A surface made of small hydrophobic side chains, exposed backbone and scattered charges poses an awkward chemical problem: a binder has to cover the nonpolar patches without stranding the polar groups between them. The site considered here, on a bacterial CatB-related O-acetyltransferase, was such a surface. All structures and binding outcomes below came from computational prediction, and none was measured in a laboratory.

Target sequence: MAGRDERKERDLAWLERNELRRVLPRYAIGRGSYGNPSVQFEDEGGVLVVGQFCSIAEGVQILLGGEHRADWVTTYPFNVRLRSAWGIAGHPRSKGDVVIGHDVWVGMDVVIMSGVTIGNGAVIGARAVVTRDVPAYGIVAGNPARLVRYRFEAETIARLQALAWWDWPDERIERFVPLMLSGDVAGFLRAAGG

Starting minibinder, 93 residues: MTKEEKLFINVDKLQLKSLARQFEIYQARAYDLLENGTSDEDKEEFKEVKRNLRALANQMIKVAKKIADMAGEDYDDVEKLEEELDEFLEEIS

Predicted structure:
């Protein structure tokens, strides 16, 4: 019992050090989200937005740009290498902002490409390379990441989305934690009025 | 359209509502900072809030287009939403 309590204390301390708002103060980050992802190409105009209660595992990379143009004659950045070409724009490119919703779990060593929206409740399997949007409550894996399944039936997903428990005040969330930390989704929805 | 397809369109509509709620929160903060923000920290926050509003607006449009595509509808409502968002973003620029 003492060993379990000691591990939970270490885990809690780690979560507190890695509150995502603390790690990434320049971006809009929701309450309770944690992790220490590497955000790259921040100077290329892309913005990162992360919702509430996301779990971002170690080794995650989020790219806000840096895409060489495979659709141009060359992929080489001559517009950096050669001063005479500094005025040529469009390389590298960003496909836009990265937006991560609420209650998202991003597994270890995941790479998220620019312009991707990850829906509420999604799960991103370890080492996935996310090149396209992830639907709400979708579980994706692989490189490139593909939808494996949804966490729940579409009706249940719609009810959870409408309930929007991540927007509740802390006191209400705490009261529901015993049900939220269970497999009884139907019981949770009934009790919460969803 | 199948029952399942209709349900997933509704899931995407709820995703759009979630983005809109986030946008409204930052919108309210932007107005408060514009009216009452005087410190250097407030001015820096206002810059961040504006950038985040633009990102949320872009994502709302992206999801709205997906919904229209899935439903086989034109982009008339999407274009109206985009115009409204652009007008607000210009107002606070």

The binder met the target with two helices. On helix 1, Leu7, Phe8, Val11 and Leu14 lay along the target helix bearing Ala154 to Ala162, while Gln15 and Ser18 hydrogen-bonded to target Asn120 and Arg21 paired with target Asp167. Helix 2 crossed loops and strands, from Glu48 beside target Arg26 to Lys62 beside target Asp133. Each variant was made from, and compared with, the best design so far, called the incumbent.

## Trial 1: positions 51 and 59

Arg51 to Asp, together with Gln59 to Ala, left predicted binding about the same, so the starting design remained the incumbent. Arg51 had rested on target Val47, near the like charge of Arg26, and Gln59 had touched target Val99 and hydrogen-bonded to Thr117. In the variant the binder shifted, placing Asp51 marginally against target Glu155 and Ala59 on target Ala158. That movement obscured any local effect of relieving the charge repulsion.

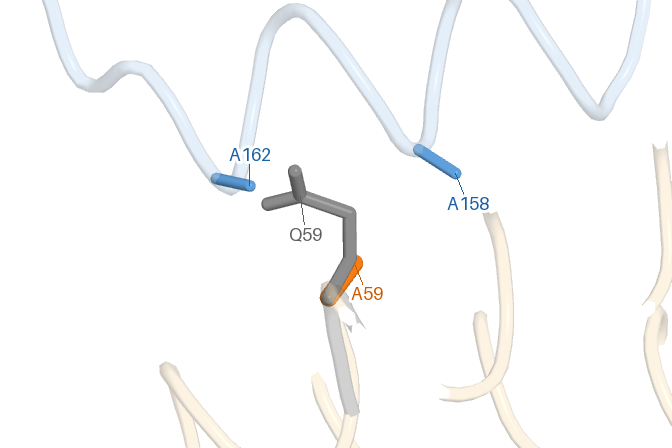
Gln59 to Ala near target Ala158 and Ala162, with the old binder laid onto the new pose, the old side chain gray, the new one orange and target residues blue. In every panel, a dashed line is a polar contact in that particular model; the discussion ignores those that don't recur across predictions.

## Trial 2: positions 8 and 48

Phe8 to Leu and Glu48 to Asp were together neither favored nor disfavored, and were not kept. The phenyl ring had covered target Tyr150 and Ala154, whereas leucine only grazed Tyr150. Asp48 preserved the contact with target Arg26, and binder Gln15 lost its hydrogen bond to the backbone of target Asn120. The thinner interface carried no evident penalty.

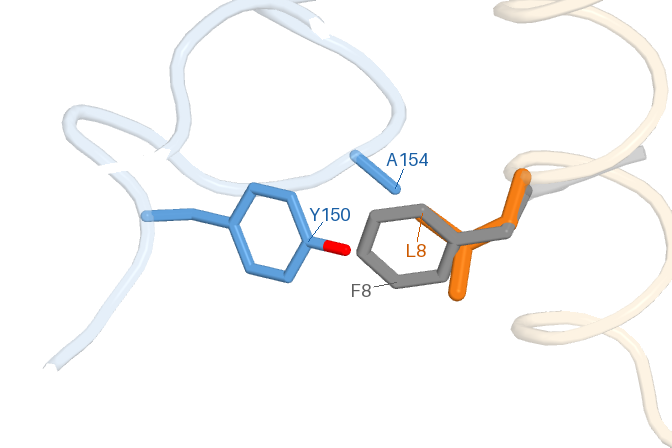
Phe8 to Leu beside target Tyr150 and Ala154.

## Trial 3: positions 7 and 22

Leu7 to Ala with Gln22 to Met gave a better predicted binder, which became the incumbent. Ala7 retained little of leucine's contact with target Ala154. Gln22 had leaned on target His102, and Met22 reached Val49 and Gly51 as well, as a flexible nonpolar chain readily can. Hydrogen bonds also appeared between the backbone of binder Val11 and target Gln161, and between binder Asn52 and the backbone of target Arg26. Either substitution, or both, could have supplied the gain.

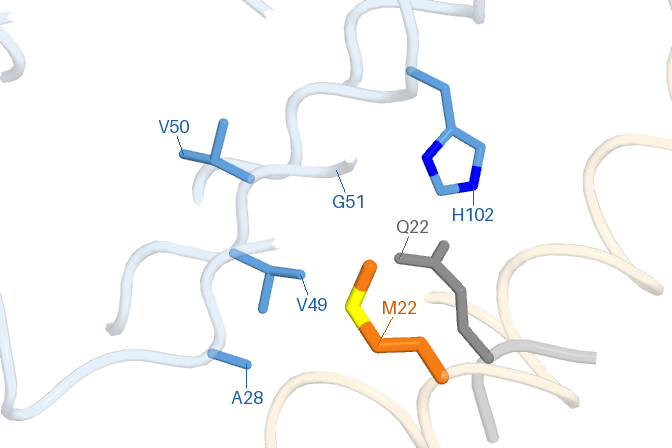
Gln22 to Met among target Ala28, Val49, Val50, Gly51 and His102.

## Trial 4: positions 15 and 21

Gln15 to Met plus Arg21 to Ile was predicted to impair binding severely, and the incumbent stood. Gln15 had hydrogen-bonded to both the backbone and the side chain of target Asn120, and Arg21 had formed a salt bridge with target Asp167. The variant could not be placed reliably on the target. Neither nonpolar replacement could reproduce those interactions, a likely reason for the decline, although their separate costs remained unknown.

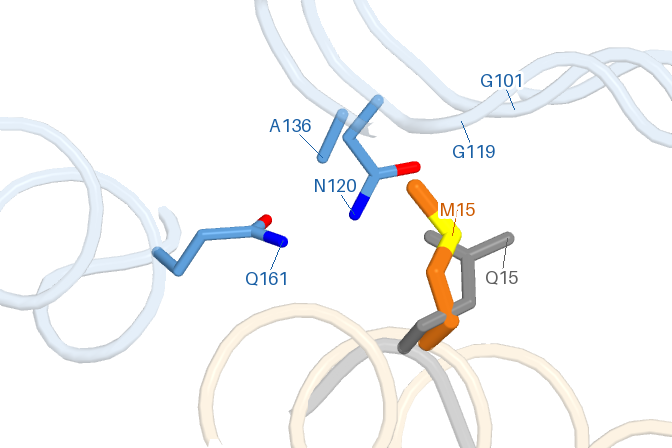
Gln15 to Met, with the variant laid onto the earlier pose, near target Gly119, Asn120 and Gln161.

## Trial 5: positions 48 and 52

Glu48 to Leu and Asn52 to Phe made a design far superior by the score, and both were carried forward. Leu48 touched target Arg26 more lightly than glutamate had. Phe52 gave up asparagine's hydrogen bond to the backbone of target Arg26, but kept contact with Tyr27 and Ala28 and extended to Val47.

Elsewhere, binder Arg51 no longer sat close to target Arg26, and binder Gln15 settled against target Gly119 and Asn120, though binder Tyr26 lost a hydrogen bond to the backbone of target Ile29. Greater nonpolar burial and less repulsion plausibly outweighed the losses, with the credit belonging to the pair.

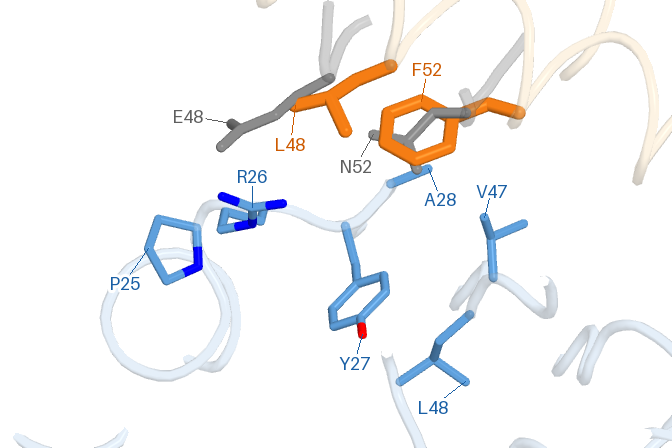
Asn52 to Phe and Glu48 to Leu beside target Arg26, Tyr27, Ala28 and Val47.

## Trial 6: positions 4 and 22

Glu4 to Tyr, combined with Met22 to Tyr, was strongly disfavored by the calculation and was dropped. Position 4 merely traded a faint contact with target Ala154 for one with Tyr150. Met22 had rested on target His102, whereas Tyr22 lay against target Val49, Val50 and Gly51 and hydrogen-bonded to the backbones of Gly30 and Val50. Binder Phe52 lost target Val47. The contacts did not readily explain so large a decline, a reminder that added hydrogen bonds need not improve a design.

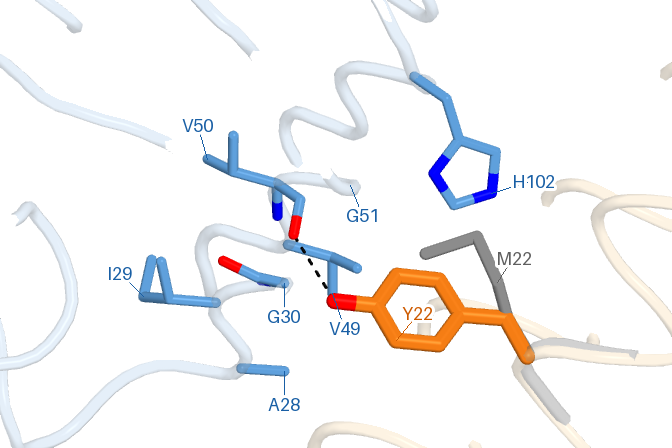
Met22 to Tyr among target Gly30, Val49, Val50, Gly51 and His102.

## Trial 7: position 63

Val63 to Tyr made no appreciable difference to predicted binding and was not adopted. Valine had lacked a consistent partner, and the longer tyrosine reached target Thr117. However, binder Gln59 stopped packing against that threonine, and binder Phe52 lost target Val47. The ring may simply have exchanged existing contacts for a new one.

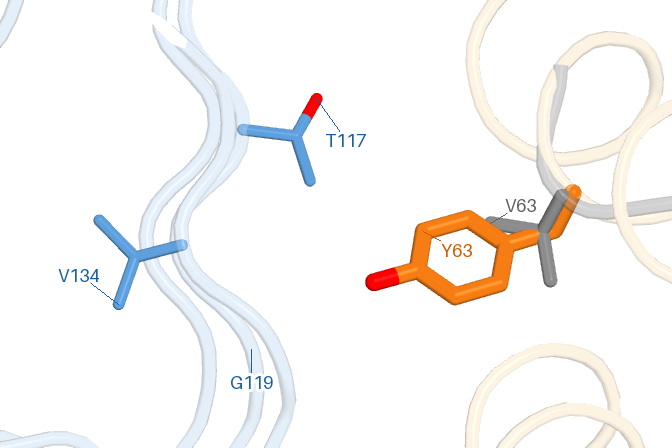
Val63 to Tyr near target Thr117, Gly119 and Val134.

## Trial 8: position 8

Phe8 to Tyr came out level with the incumbent, which was retained. Both rings lay against target Tyr150 and Ala154, and the added hydroxyl found no hydrogen-bonding partner on the target. Binder Leu48 made fuller contact with target Arg26, without evident benefit. This patch appeared to accept either aromatic residue.

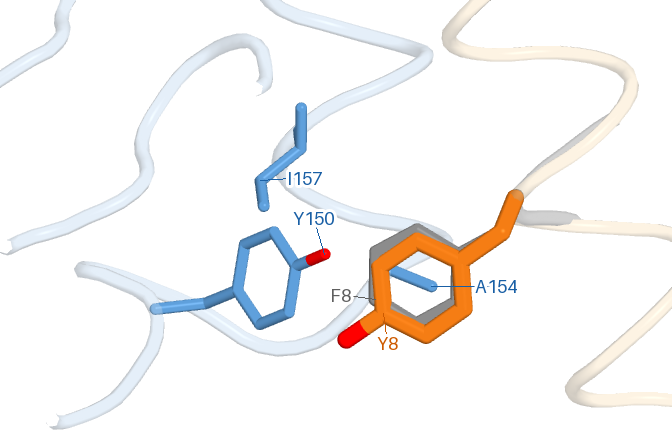
Phe8 to Tyr beside target Tyr150, Ala154 and Ile157.

## Trial 9: position 59

Gln59 to Ala, now on its own, was predicted to improve binding and entered the incumbent. Glutamine had packed against and hydrogen-bonded to target Thr117. Alanine sat on target Val99 instead, while binder Lys62 took over hydrogen bonding to the threonine and binder Ser18 lost a bond to target His102. A small, helix-favoring side chain probably fitted the valine while leaving room for the lysine. The same substitution had brought no gain in trial 1, but there it had a companion substitution and a different background.

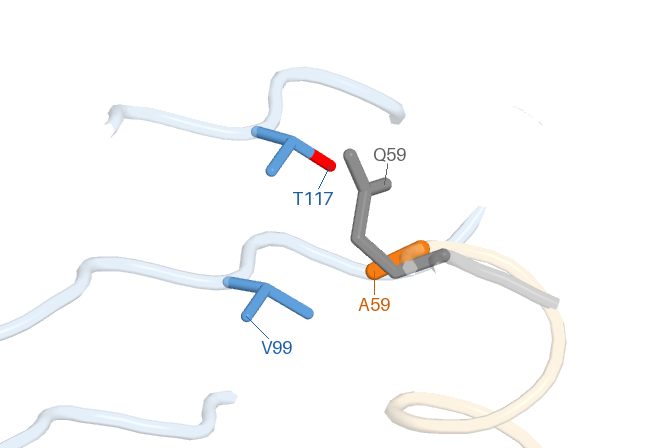
Gln59 to Ala beside target Val99 and Thr117.

## Trial 10: positions 7 and 19

Ala7 to Leu with Leu19 to Ile yielded an equivalent predicted binder, so neither was kept. Leu7 added target Glu155 to alanine's contact with Ala154, and Ile19 lost leucine's slight touch on target Val99. Since restoring Leu7 had no apparent cost in this pair, alanine did not seem essential there.

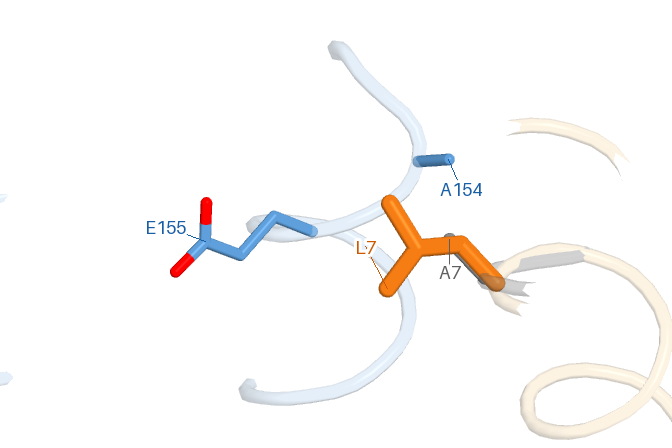
Ala7 to Leu beside target Ala154 and Glu155.

## Trial 11: positions 51 and 52

Arg51 to Thr and Phe52 to Trp left the prediction essentially unchanged and the incumbent in place. Arginine had hydrogen-bonded to the backbone of target Gly46 and rested on Val47, which threonine scarcely reached. Trp52 kept phenylalanine's contacts with target Tyr27 and Ala28, and also lay against Arg26 and bonded to its backbone. A gain at one position may have offset a loss at the other.

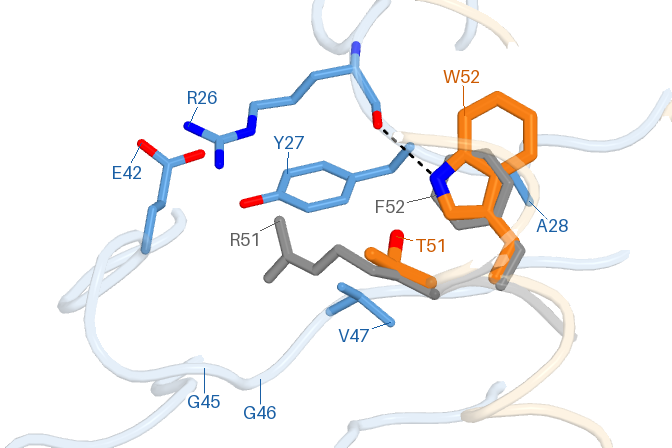
Phe52 to Trp and Arg51 to Thr near target Arg26, Tyr27, Ala28, Gly46 and Val47.

## Trial 12: positions 51 and 59

Arg51 to Trp plus Ala59 to Leu produced a far poorer predicted binder, and the pair was discarded. No dependable arrangement of the complex emerged, so new contacts could not be assigned. Tryptophan replaced the flexible arginine at target Gly46 and Val47, and leucine added bulk where alanine had met target Val99. Crowding at either place was a possible cause.

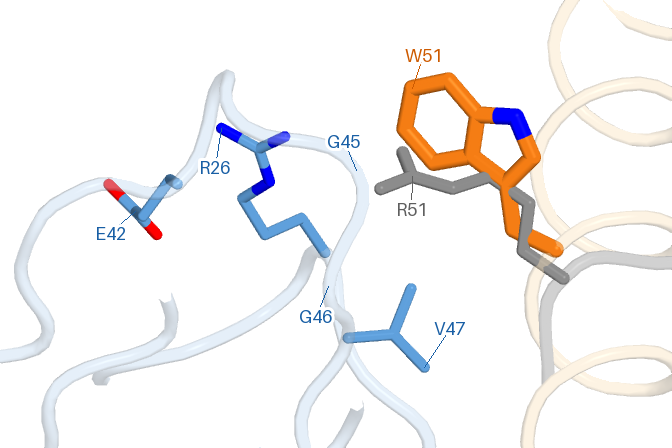
Arg51 to Trp with target Arg26, Glu42, Gly45, Gly46 and Val47.

## Trial 13: positions 19 and 52

For Leu19 to Arg with Phe52 to Tyr, the calculation showed no preference, and the incumbent stayed. Position 19 remained peripheral, brushing target Thr117 and Gly119 instead of Val99. Tyr52 held on to target Tyr27 and Ala28, adding Val47 and a hydrogen bond to the Arg26 backbone. Binder Lys62 touched target Thr117 but no longer bonded to it. The ring seemed to matter more than its hydroxyl.

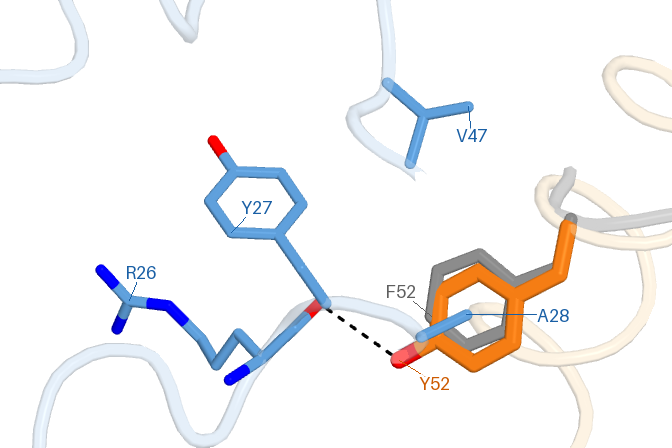
Phe52 to Tyr beside target Arg26, Tyr27, Ala28 and Val47.

## Trial 14: positions 10 and 22

Asn10 to Tyr and Met22 to Gln together matched the incumbent by the score and were not retained. Tyr10 turned a marginal contact with target Ala158 into a firmer one, while Gln22 lay on target His102 as methionine had. Either methionine was dispensable in this background or Tyr10 compensated for it, so the source of the gain in trial 3 stayed unresolved.

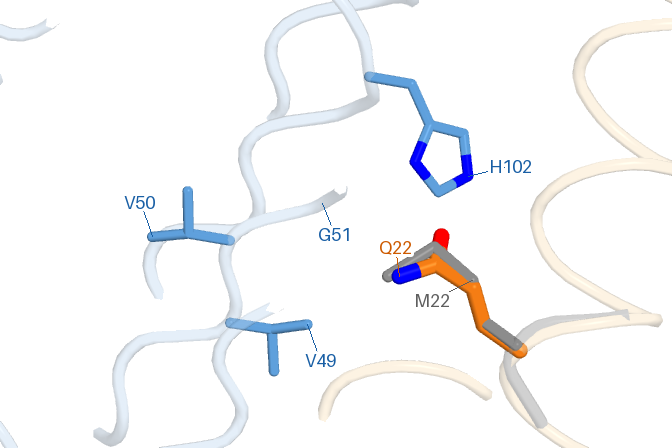
Met22 to Gln near target Val49, Val50, Gly51 and His102.

## Trial 15: positions 14 and 52

Leu14 to Glu, paired with Phe52 to Tyr, had little effect on predicted binding and was set aside. Glu14 kept leucine's contacts with target Gln161 and Ala162 but lost Ala158. Tyr52 again added target Val47 and a bond to the Arg26 backbone, while binder Arg51 came back near the positive charge of that target residue. Position 14 may have been exposed enough for a carboxylate to stay hydrated.

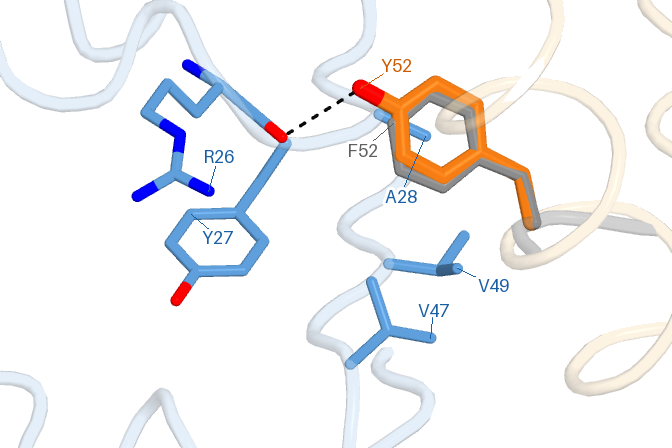
Phe52 to Tyr among target Arg26, Tyr27, Ala28, Val47 and Val49.

## Trial 16: positions 51 and 59

Arg51 to Glu with Ala59 to Met was far inferior by the score, and the incumbent held. Glu51 still met target Val47 but lacked arginine's bond to the Gly46 backbone. Met59 spread beyond target Val99 onto Asp97 and Thr117, bringing nonpolar bulk against polar groups. Arg51 had been replaced without net cost in trials 1 and 11, both with alanine at 59, so suspicion fell on the larger hydrophobic residue. No variant isolated that effect.

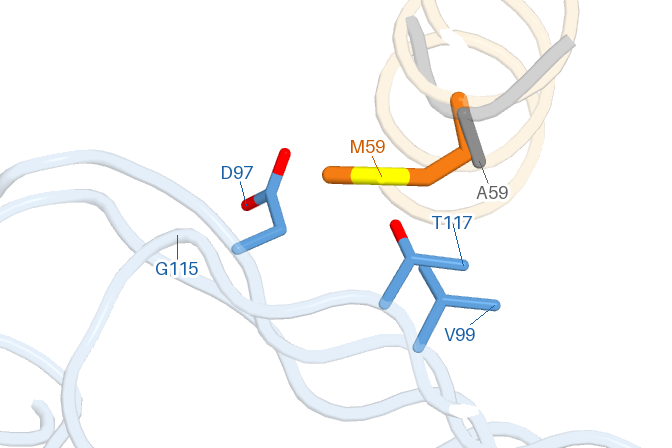
Ala59 to Met among target Asp97, Val99, Gly115 and Thr117.

## Trial 17: position 14

Leu14 to Tyr was predicted neither to improve nor to impair binding, and leucine was retained. Like glutamate, tyrosine touched target Gln161 and Ala162 but not Ala158, and binder Ser18 regained its hydrogen bond to target His102. The position appeared to tolerate quite different side chains.

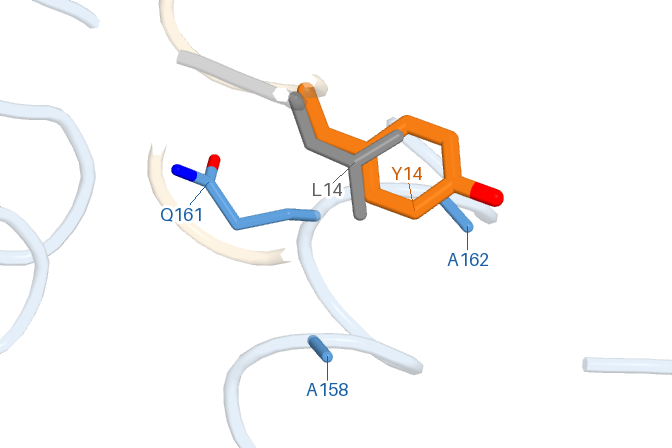
Leu14 to Tyr beside target Ala158, Gln161 and Ala162.

## What the predictions favored

The best design was the incumbent from trial 9, a far better predicted binder than the start, with a confidently modelled interface. It carried Leu7 to Ala, Gln22 to Met, Glu48 to Leu, Asn52 to Phe and Gln59 to Ala.

Final sequence: MTKEEKAFINVDKLQLKSLARMFEIYQARAYDLLENGTSDEDKEEFKLVKRFLRALANAMIKVAKKIADMAGEDYDDVEKLEEELDEFLEEIS

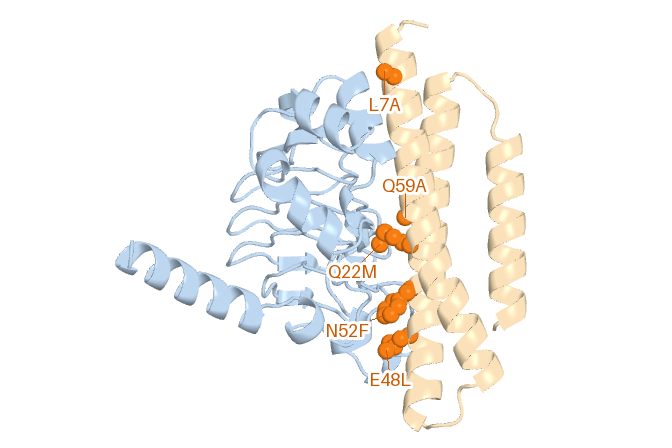
The whole final complex, with the target pale blue, the binder pale orange and side chains that differ from the start as orange spheres.

On helix 1, the predictions favored a nonpolar stripe followed by polar anchors. Binder positions 7, 8, 11 and 14 covered target Tyr150 and the adjoining helix, with considerable latitude at 7, 8 and 14. Gln15 and Ser18 supplied hydrogen bonds to target Asn120, and Arg21 supplied a positive charge for target Asp167. At position 22, flexible methionine or glutamine suited target His102.

On helix 2, they favored leucine at 48 together with an aromatic ring at 52 over target Tyr27 and Ala28, where Phe, Tyr and Trp all appeared acceptable. They also favored a small alanine at 59 against target Val99, with binder Lys62 reaching target Gly115, Thr117 and Asp133.

The changes to avoid, each disfavored as a pair, were nonpolar residues at 15 and 21, tyrosines at 4 and 22, and a larger hydrophobic residue at 59 combined with replacement of Arg51.